Our target is a DUF4377 domain-containing protein from Gammaproteobacteria, or possibly one domain of it. The site combines short stretches of strand with neighbouring loops, and the binder is an antibody Fv.

Here is the target: MKAPLLLCSALLLSACQSTPATETLYIKSQLADCIGVAPMKCMQVRGQPGESWSFFYQQIEGFTFESGYNYELEVSKEQLTDVPADASSVRYQLIKVVSKQADR

And here is the starting design: VH: QVQLVQSGAEVKKPGASVKLSCKASGYTFTDSIIHWVRQAPGQSLEWLGWIQANNGVTQYSQKFQDRVTITRDTSARTSYMELSSLRSGDTAVYFCARSPLYSPFPHFSYWGKGTLVTVSS VL: DIQMTQSPDSLAVSLGERATINCKSSQSLYRSQNKGNALAWYQQKPGQPPKVLIYWASRRASGVPDRFSASGSGTDFTLTISSLQAADVAVYYCHQLNDYPFTFGQGTKVEIK

Modelled complex:
């Protein structure tokens, strides 16, 4: 929908701002043992309620995980350009904590 | 431009020890695992162990665990491998290799050029 | 230890023809947690370190030509070079990273017929 577009159109026919793509991420209340090259602890994540949990090997910049809480986060993904070919080219950044609910 | 630069060739007598180095550049050293692998002349590759660069935790091949020590110096971005009680069967090219610390897809993505260690009586 | 056995030990293939290398492990390399197989393929030329071609059984590493492909699951894996070139003359190794020690196959030497 065109909701801030009228302001964009008034600024030299080009100041339209689309919202940067963001993604919802659900975080399970406990880390799980996971295996990379070495044993490690992973957050468990999913994109929608009802999906299976997946291990998340990376960190989310700006987010500090606290055991005992289920999270709903809004995150952005930044494509990185100067990384080793075997490293993730995507950095996750916290936009906001939508909910943080104590696990019962 | 990930690079792993290894120390120069060594000639040793049986019973001695050797300490090899592997200096990394072109990436965040602490985001990696450094492996040590050897290859005797005309033979296959043999994994010796790894070290997690961030915390210094090691895992050794059981065959070598009594003789191998892997360390790192984070300020120098360097891993070291020391092999003691050398014998002629330890004559090989010794490689370091890296894998990413935070990945579910293990492989040795970048390798040093290797260091020849010759053990002769 | 997981034993890795390659076949054949050596292979002579005409330029432009298909080369196929098999690798068999003594135990399954499948990781149900990660839904895949902890197996890699390396190319090694004389006097050089190994170069990764394939990881996770079927994923081509960055910069590797698409004539290299690989498949397999569990204990049986295959590396294929769809059209052999002179630059592909090398020894090829499979490598399991499922359990310690991380073991390699004995190698397959590929030559031009």
């Amino acid at each position: 929908m065109k909701a801030p577009l009228l302001l964009c159109s008034a600024l030299l026919l080009s100041a339209c701002q689309s919202t940067p793509a963001t993604e919802t991420l659900y975080i399970k209340s406990q880390l799980a043992d996971c295996i990379g090259v070495a044993p490690m602890k992973c957050m468990q994540v999913r994109g929608q309620p009802g999906e299976s949990w997946s291990f998340f090997y990376q960190q989310i910049e700006g987010f500090t995980f606290e055991s005992g809480y289920n999270y709903e986060l809004e995150v952005s993904k930044e494509q990185l350009t100067d990384v080793p070919a075997d490293a993730s080219s995507v950095r996750y950044q916290l936009i906001k904590v939508v909910s943080k609910q104590a696990d019962r | 431009q990930v690079q792993l630069v290894q120390s120069g060739a060594e000639v040793k007598k049986p019973g001695a020890s050797v300490k090899l180095s592997c200096k990394a550049s072109g990436y965040t050293f602490t985001d990696s695992i450094i492996h040590w692998v050897r290859q005797a002349p005309g033979q296959s590759l043999e994994w010796l162990g790894w070290i997690q660069a961030n915390n210094g935790v090691t895992q050794y091949s059981q065959k070598f665990q009594d003789r191998v020590t892997i360390t790192r110096d984070t300020s120098a971005r360097t891993s070291y491998m020391e092999l003691s009680s050398l014998r002629s069967g330890d004559t090989a090219v010794y490689f370091c290799a890296r894998s990413p610390l935070y990945s579910p897809f293990p492989h040795f993505s970048y390798w040093g050029k290797g260091t020849l260690v010759t053990v002769s009586s | 230890d997981i034993q890795m056995t390659q076949s054949p030990d050596s292979l002579a293939v005409s330029l432009g023809e298909r080369a196929t290398i098999n690798c068999k492990s003594s135990q399954s390399l499948y990781r149900s947690q990660n839904k895949g197989n902890a197996l890699a393929w390396y190319q090694q030329k004389p006097g050089q370190p190994p170069k990764v071609l394939i990881y996770w059984a079927s994923r081509r590493a960055s910069g590797v030509p698409d004539r290299f492909s690989a498949s397999g699951s569990g204990t049986d894996f295959t590396l294929t070079i769809s059209s052999l070139q002179a630059a592909d003359v090398a020894v090829y190794y499979c490598h399991q990273l499922n359990d310690y020690p991380f073991t390699f196959g004995q190698g397959t030497k590929v030559e031009i017929k």

Every structure and every shift in binding you will meet is a prediction, not a measurement. H: and L: mark the antibody's heavy and light chains, each numbered sequentially, and residues without a prefix belong to the target.

At the start, the light chain's CDR-L1 reaches Asp33 through Gly36, along with Phe55 and Tyr57. Both chains gather around Val37 and Ala38, while the heavy chain, chiefly through CDR-H3, meets the loop containing Pro84, Ala85 and Asp86.

We begin in CDR-H3 with H:Pro104Ala and H:Pro106Thr. Versus the running best, our starting design, this mutant is probably a far weaker binder. The prolines pack against Tyr57 and Val37 respectively, and without them no reliable pose emerges. Proline restricts the backbone, so the loop may lose its shape, though we cannot tell which change is responsible.

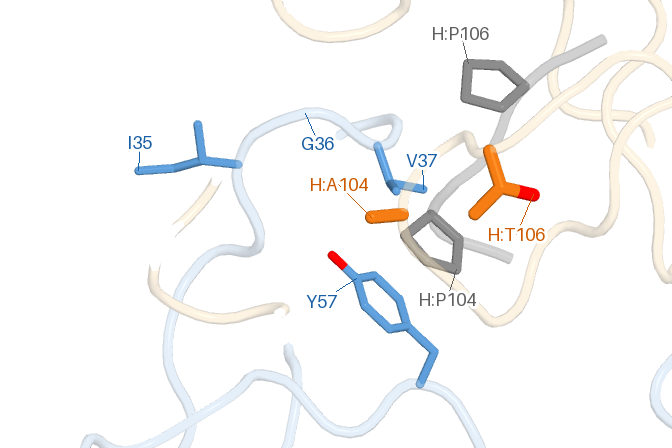
H:Pro104Ala and H:Pro106Thr near Val37 and Tyr57, with old side chains in gray, new ones in orange and target residues in blue. Throughout, dashed lines are the polar contacts of just the one model drawn; a bond that most other predictions lack is treated as absent in the text.

What H:His107Arg does to predicted binding is improve it. In this CDR-H3 position histidine only grazes Asp86, whereas arginine packs against it. A longer, positive side chain plausibly suits that acidic residue, even though L:Tyr100 loses its hydrogen bond to the Val37 backbone. This becomes the running best.

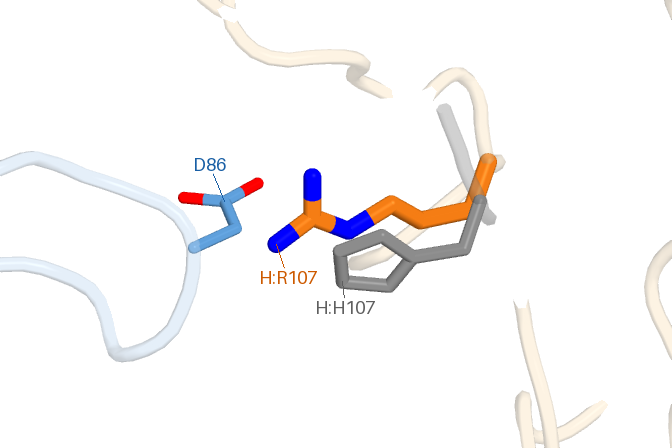
H:His107Arg beside Asp86.

H:Ser99Val with H:Tyr102Arg, both in CDR-H3, is likely very detrimental to binding. The serine lightly touches Val37 and Asp86, and the tyrosine packs on Tyr57 and hydrogen-bonds to Gln59. The mutant cannot be placed with confidence, so crowding by valine and loss of the ring both remain possibilities.

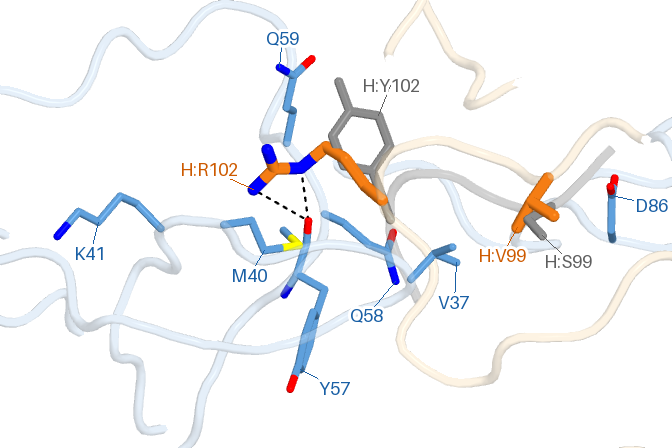
H:Ser99Val and H:Tyr102Arg with Val37, Tyr57, Gln59 and Asp86.

Versus the running best, H:Tyr110Arg is probably the weaker binder. This CDR-H3 tyrosine lies against Pro84 and hydrogen-bonds to the Ala85 backbone, while arginine merely brushes Ala85 and Asp86. Other contacts with Pro84, Asp86 and Gln59 disappear too. Aromatic rings stack well on proline, and positive charge seems a poor substitute.

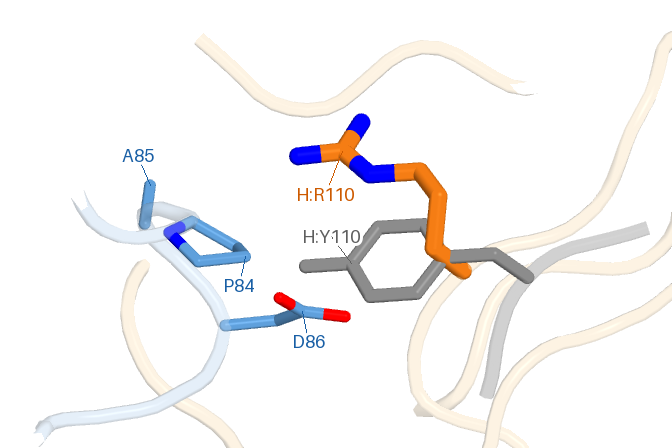
H:Tyr110Arg beside Pro84, Ala85 and Asp86.

What H:Pro104Glu does to predicted binding is essentially nothing. Glutamate packs on Tyr57 as proline does, and the hydrogen bond from H:Tyr102 to Gln59 goes at no evident cost. We keep proline, but it appears dispensable, which turns suspicion in the opening mutant toward H:Pro106Thr without isolating it.

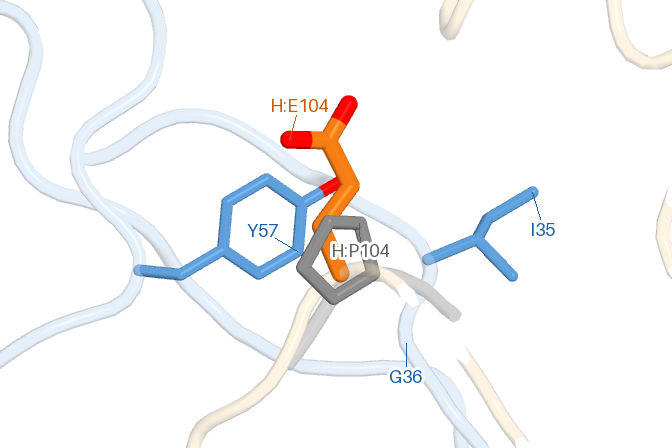
H:Pro104Glu near Ile35, Gly36 and Tyr57.

Together, H:Tyr102Phe, H:Pro104Trp and H:Tyr110Val are likely to harm binding severely. The original residues contact Tyr57, Gln59, Pro84 and Ala85, and the mutant has no convincing pose. Losing the ring at H:110 fits what we saw with arginine, but tryptophan's bulk or the missing hydroxyl at H:102 could also contribute.

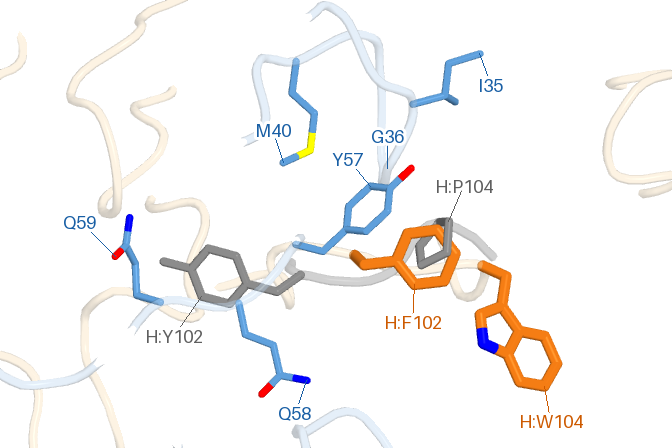
H:Tyr102Phe and H:Pro104Trp near Tyr57 and Gln59.

With H:Arg107Asn and L:Arg31Val, we probably have a much weaker binder than the running best. One arginine packs on Asp86, and the other, in CDR-L1, hydrogen-bonds to the Gly36 backbone. Both replacements are shorter and uncharged, and the antibody's position becomes uncertain, perhaps because two parts of the site lose support at once.

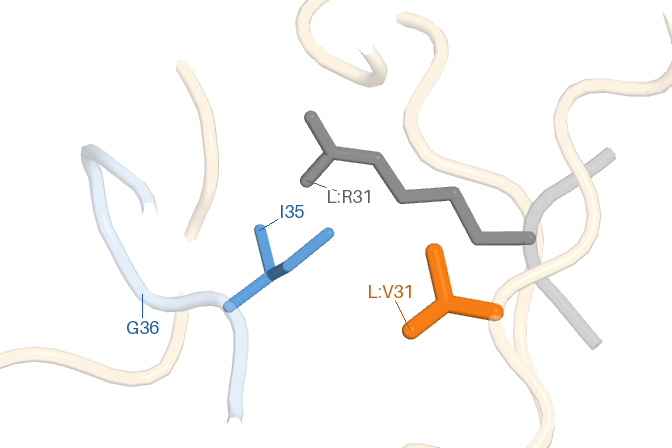
L:Arg31Val beside Ile35 and Gly36.

What H:Tyr110Ile plus L:Arg31Phe does to predicted binding is reduce it sharply. Again there is no dependable pose. Neither new side chain can donate a hydrogen bond, so hydrophobic bulk may be no replacement for the original links to the Ala85 and Gly36 backbones.

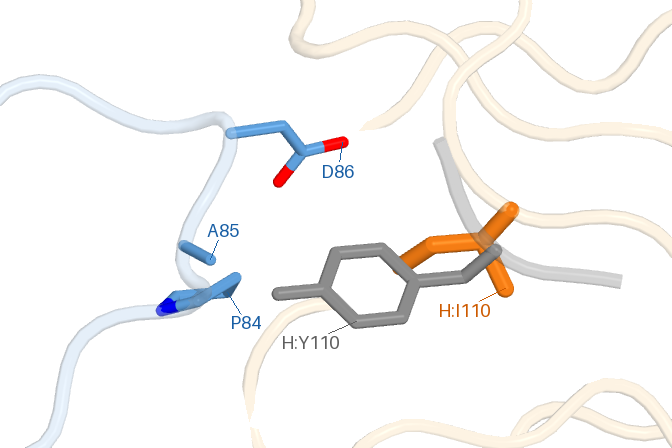
H:Tyr110Ile beside Pro84, Ala85 and Asp86.

H:Ser99Thr is likely detrimental to binding. Threonine packs on Val37, which serine only skims, but H:Tyr27 leaves Pro84 and H:Ser109 loses its hydrogen bond to Asp86. The extra methyl may nudge the loop out of place. Valine, tried here earlier, is branched in the same way.

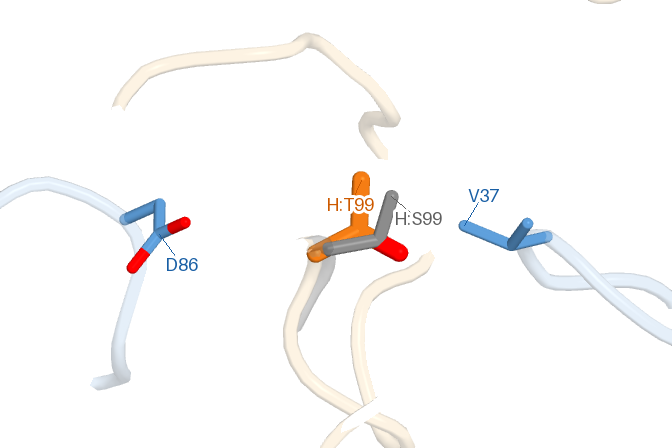
H:Ser99Thr with Val37 and Asp86.

Versus the running best, the mutant combining H:Pro100Asn, H:Ser103Thr and L:Ala38Val is probably the stronger binder. Asparagine keeps proline's packing on Asp86 and adds a hydrogen bond through its own backbone, which has the NH that proline lacks. H:Thr103 remains peripheral, and L:Val38, in CDR-L1, makes no lasting target contact. Elsewhere, L:Arg31 packs on Ile35 and L:Tyr100 regains its bond to Val37, while H:Tyr27 leaves Pro84. The asparagine offers a tempting explanation, but the changes arrive together, and we carry all three forward.

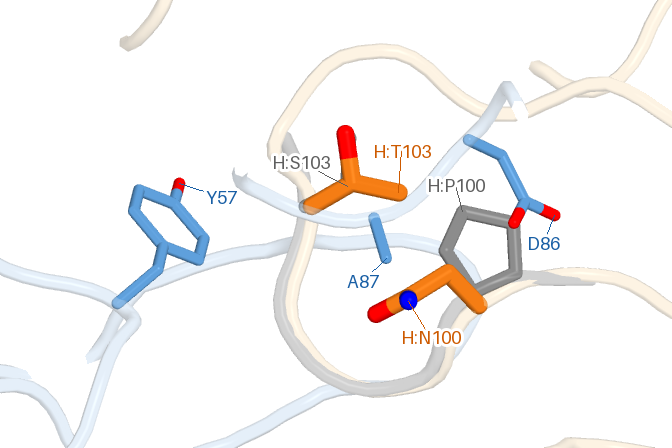
H:Pro100Asn and H:Ser103Thr with Tyr57, Asp86 and Ala87.

What H:Arg98Ala does to predicted binding is reduce it. At the base of CDR-H3, arginine packs on Pro84 and forms a salt bridge with Asp86. Alanine scarcely reaches Asp86, which suggests that arginine's length, charge or both are useful here.

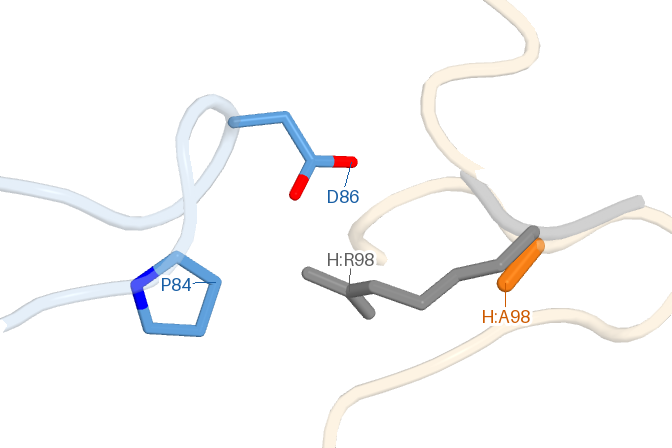
H:Arg98Ala beside Pro84 and Asp86.

H:Arg98Gln with H:Arg107Ser is likely highly detrimental to binding. Glutamine holds no steady contact, and serine only grazes Asp86. New contacts appear at Ala87, Gly36 and the Asp86 backbone, but they apparently cannot make up for removing both positive side chains beside the aspartate.

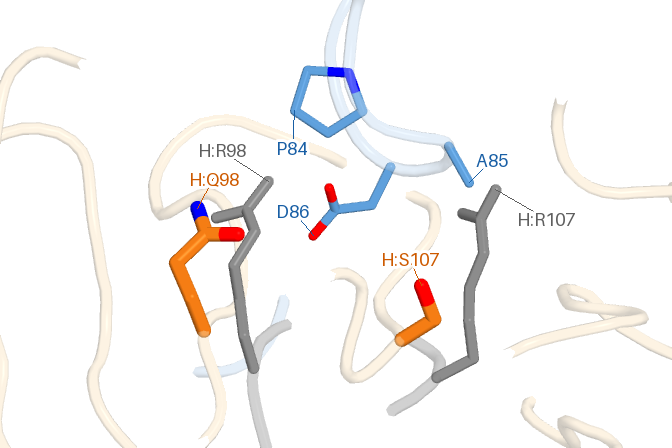
H:Arg98Gln and H:Arg107Ser with Pro84, Ala85 and Asp86.

Versus the running best, H:Ser109Lys is probably a far weaker binder. This CDR-H3 serine packs on Asp86 and hydrogen-bonds to it. Lysine loses the bond but packs on Ala85 and Asp86, and H:Tyr110 gains contact with Asp86. The contacts alone do not explain so large a drop. A long cation may simply fit badly with two arginines already nearby.

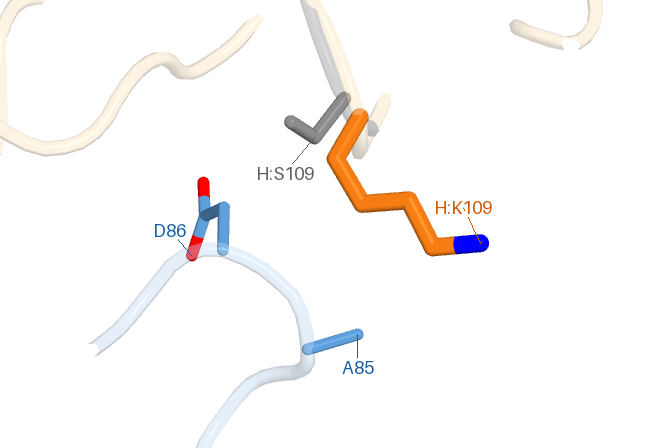
H:Ser109Lys beside Ala85 and Asp86.

What H:Trp50Tyr with L:Ser62Lys does to predicted binding is improve it. In CDR-H2, tyrosine preserves tryptophan's packing on Ala38. In CDR-L2, lysine rests against Ala85, which serine hardly reaches. H:Asn100 gains a hydrogen bond to the Asp86 backbone, while L:Tyr100 loses its bond to Val37. Fuller coverage of the Ala85 and Asp86 loop may be the benefit, though neither change is tested alone. Both join the running best.

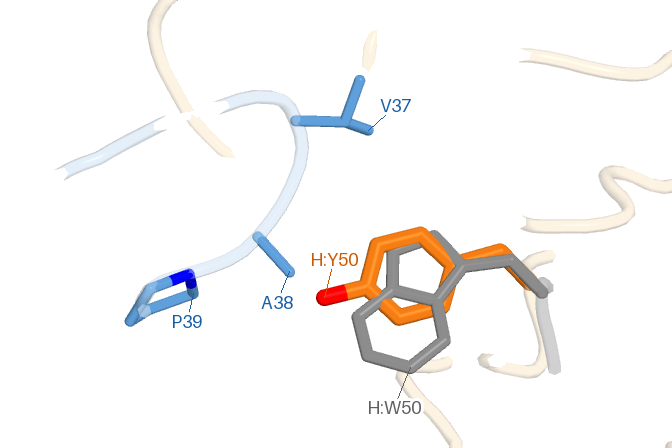
H:Trp50Tyr beside Val37, Ala38 and Pro39.

The combination of H:Tyr50Ser, H:Arg98Tyr and H:Leu101Pro is likely detrimental to binding. Serine lets go of Ala38, and tyrosine keeps the Pro84 packing but gives up the salt bridge. In CDR-H3, H:101 stays at the fringe of Met40, while H:Asn100 trades its bond to the Asp86 backbone for packing on Ala87. The lost ring and the lost charge are both plausible causes.

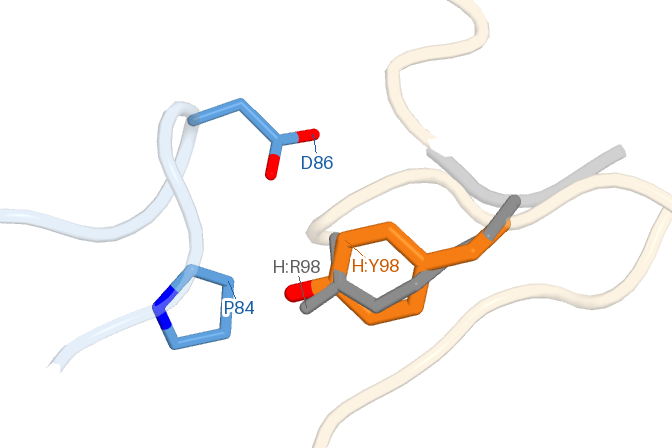
H:Arg98Tyr beside Pro84 and Asp86.

Versus the running best, H:Ser109Ala is probably an equally good binder. Alanine still packs on Asp86, though the serine's hydrogen bond goes, as does that from H:Asn100 to the Asp86 backbone. H:Tyr110 gains packing on Ala85. Set beside lysine, this suggests that small size matters more here than the hydroxyl. We keep serine.

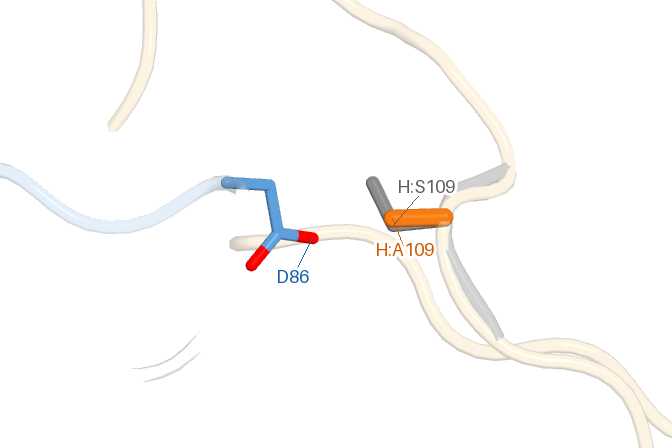
H:Ser109Ala beside Asp86.

What H:Tyr50Ile with L:Phe102Glu does to predicted binding is reduce it greatly. Isoleucine barely meets Ala38, and glutamate, in CDR-L3, abandons phenylalanine's packing on Val37. H:Ser99 picks up Val37, but H:Asn100 and H:Ser109 each lose a hydrogen bond to Asp86. This nonpolar patch seems poorly served by a smaller side chain and a charge, though we cannot divide the blame.

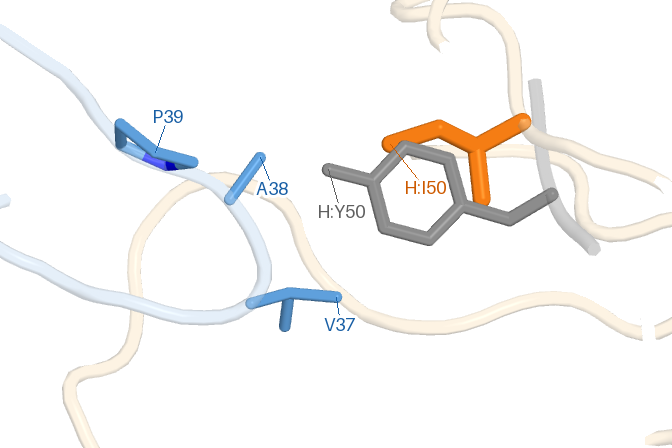
H:Tyr50Ile beside Val37, Ala38 and Pro39.

The best design overall therefore carries H:Trp50Tyr, H:Pro100Asn, H:Ser103Thr, H:His107Arg, L:Ala38Val and L:Ser62Lys. It is predicted to bind far better than the start, with moderate confidence in the modelled interface, where H:Arg107 also hydrogen-bonds to the Ala85 backbone.

Here is its sequence: VH: QVQLVQSGAEVKKPGASVKLSCKASGYTFTDSIIHWVRQAPGQSLEWLGYIQANNGVTQYSQKFQDRVTITRDTSARTSYMELSSLRSGDTAVYFCARSNLYTPFPRFSYWGKGTLVTVSS VL: DIQMTQSPDSLAVSLGERATINCKSSQSLYRSQNKGNVLAWYQQKPGQPPKVLIYWASRRAKGVPDRFSASGSGTDFTLTISSLQAADVAVYYCHQLNDYPFTFGQGTKVEIK

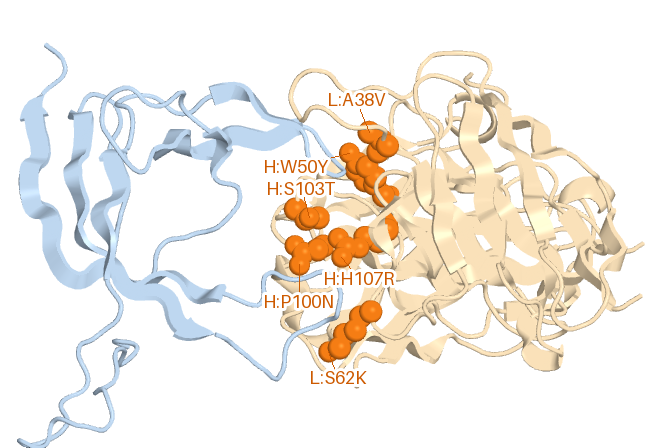
The whole final complex, with the target in pale blue, the binder in pale orange and side chains that differ from the start as orange spheres.

So what does this target want? Around Pro84, Ala85 and Asp86, the predictions favor arginines at H:98 and H:107, tyrosine at H:110 and a small residue at H:109, each supported by a single change. They also favor asparagine at H:100 and lysine at L:62, though only in company with other changes.

Around Val37 and Ala38, they favor an unbranched serine at H:99 and, on evidence from combined changes, aromatic rings at H:50 and L:102 and proline at H:106. Arginine at L:31 appears worth keeping for the Gly36 backbone, while L:Gln33 and L:Asn34 supply further hydrogen bonds but remain untested. H:104 tolerates glutamate.

The predictions argue against stripping the arginines from Asp86 or the rings from the nonpolar patch, and equally against adding positive charge indiscriminately. Near the same aspartate, it is expected to help at H:107 and to hurt at H:109 and H:110.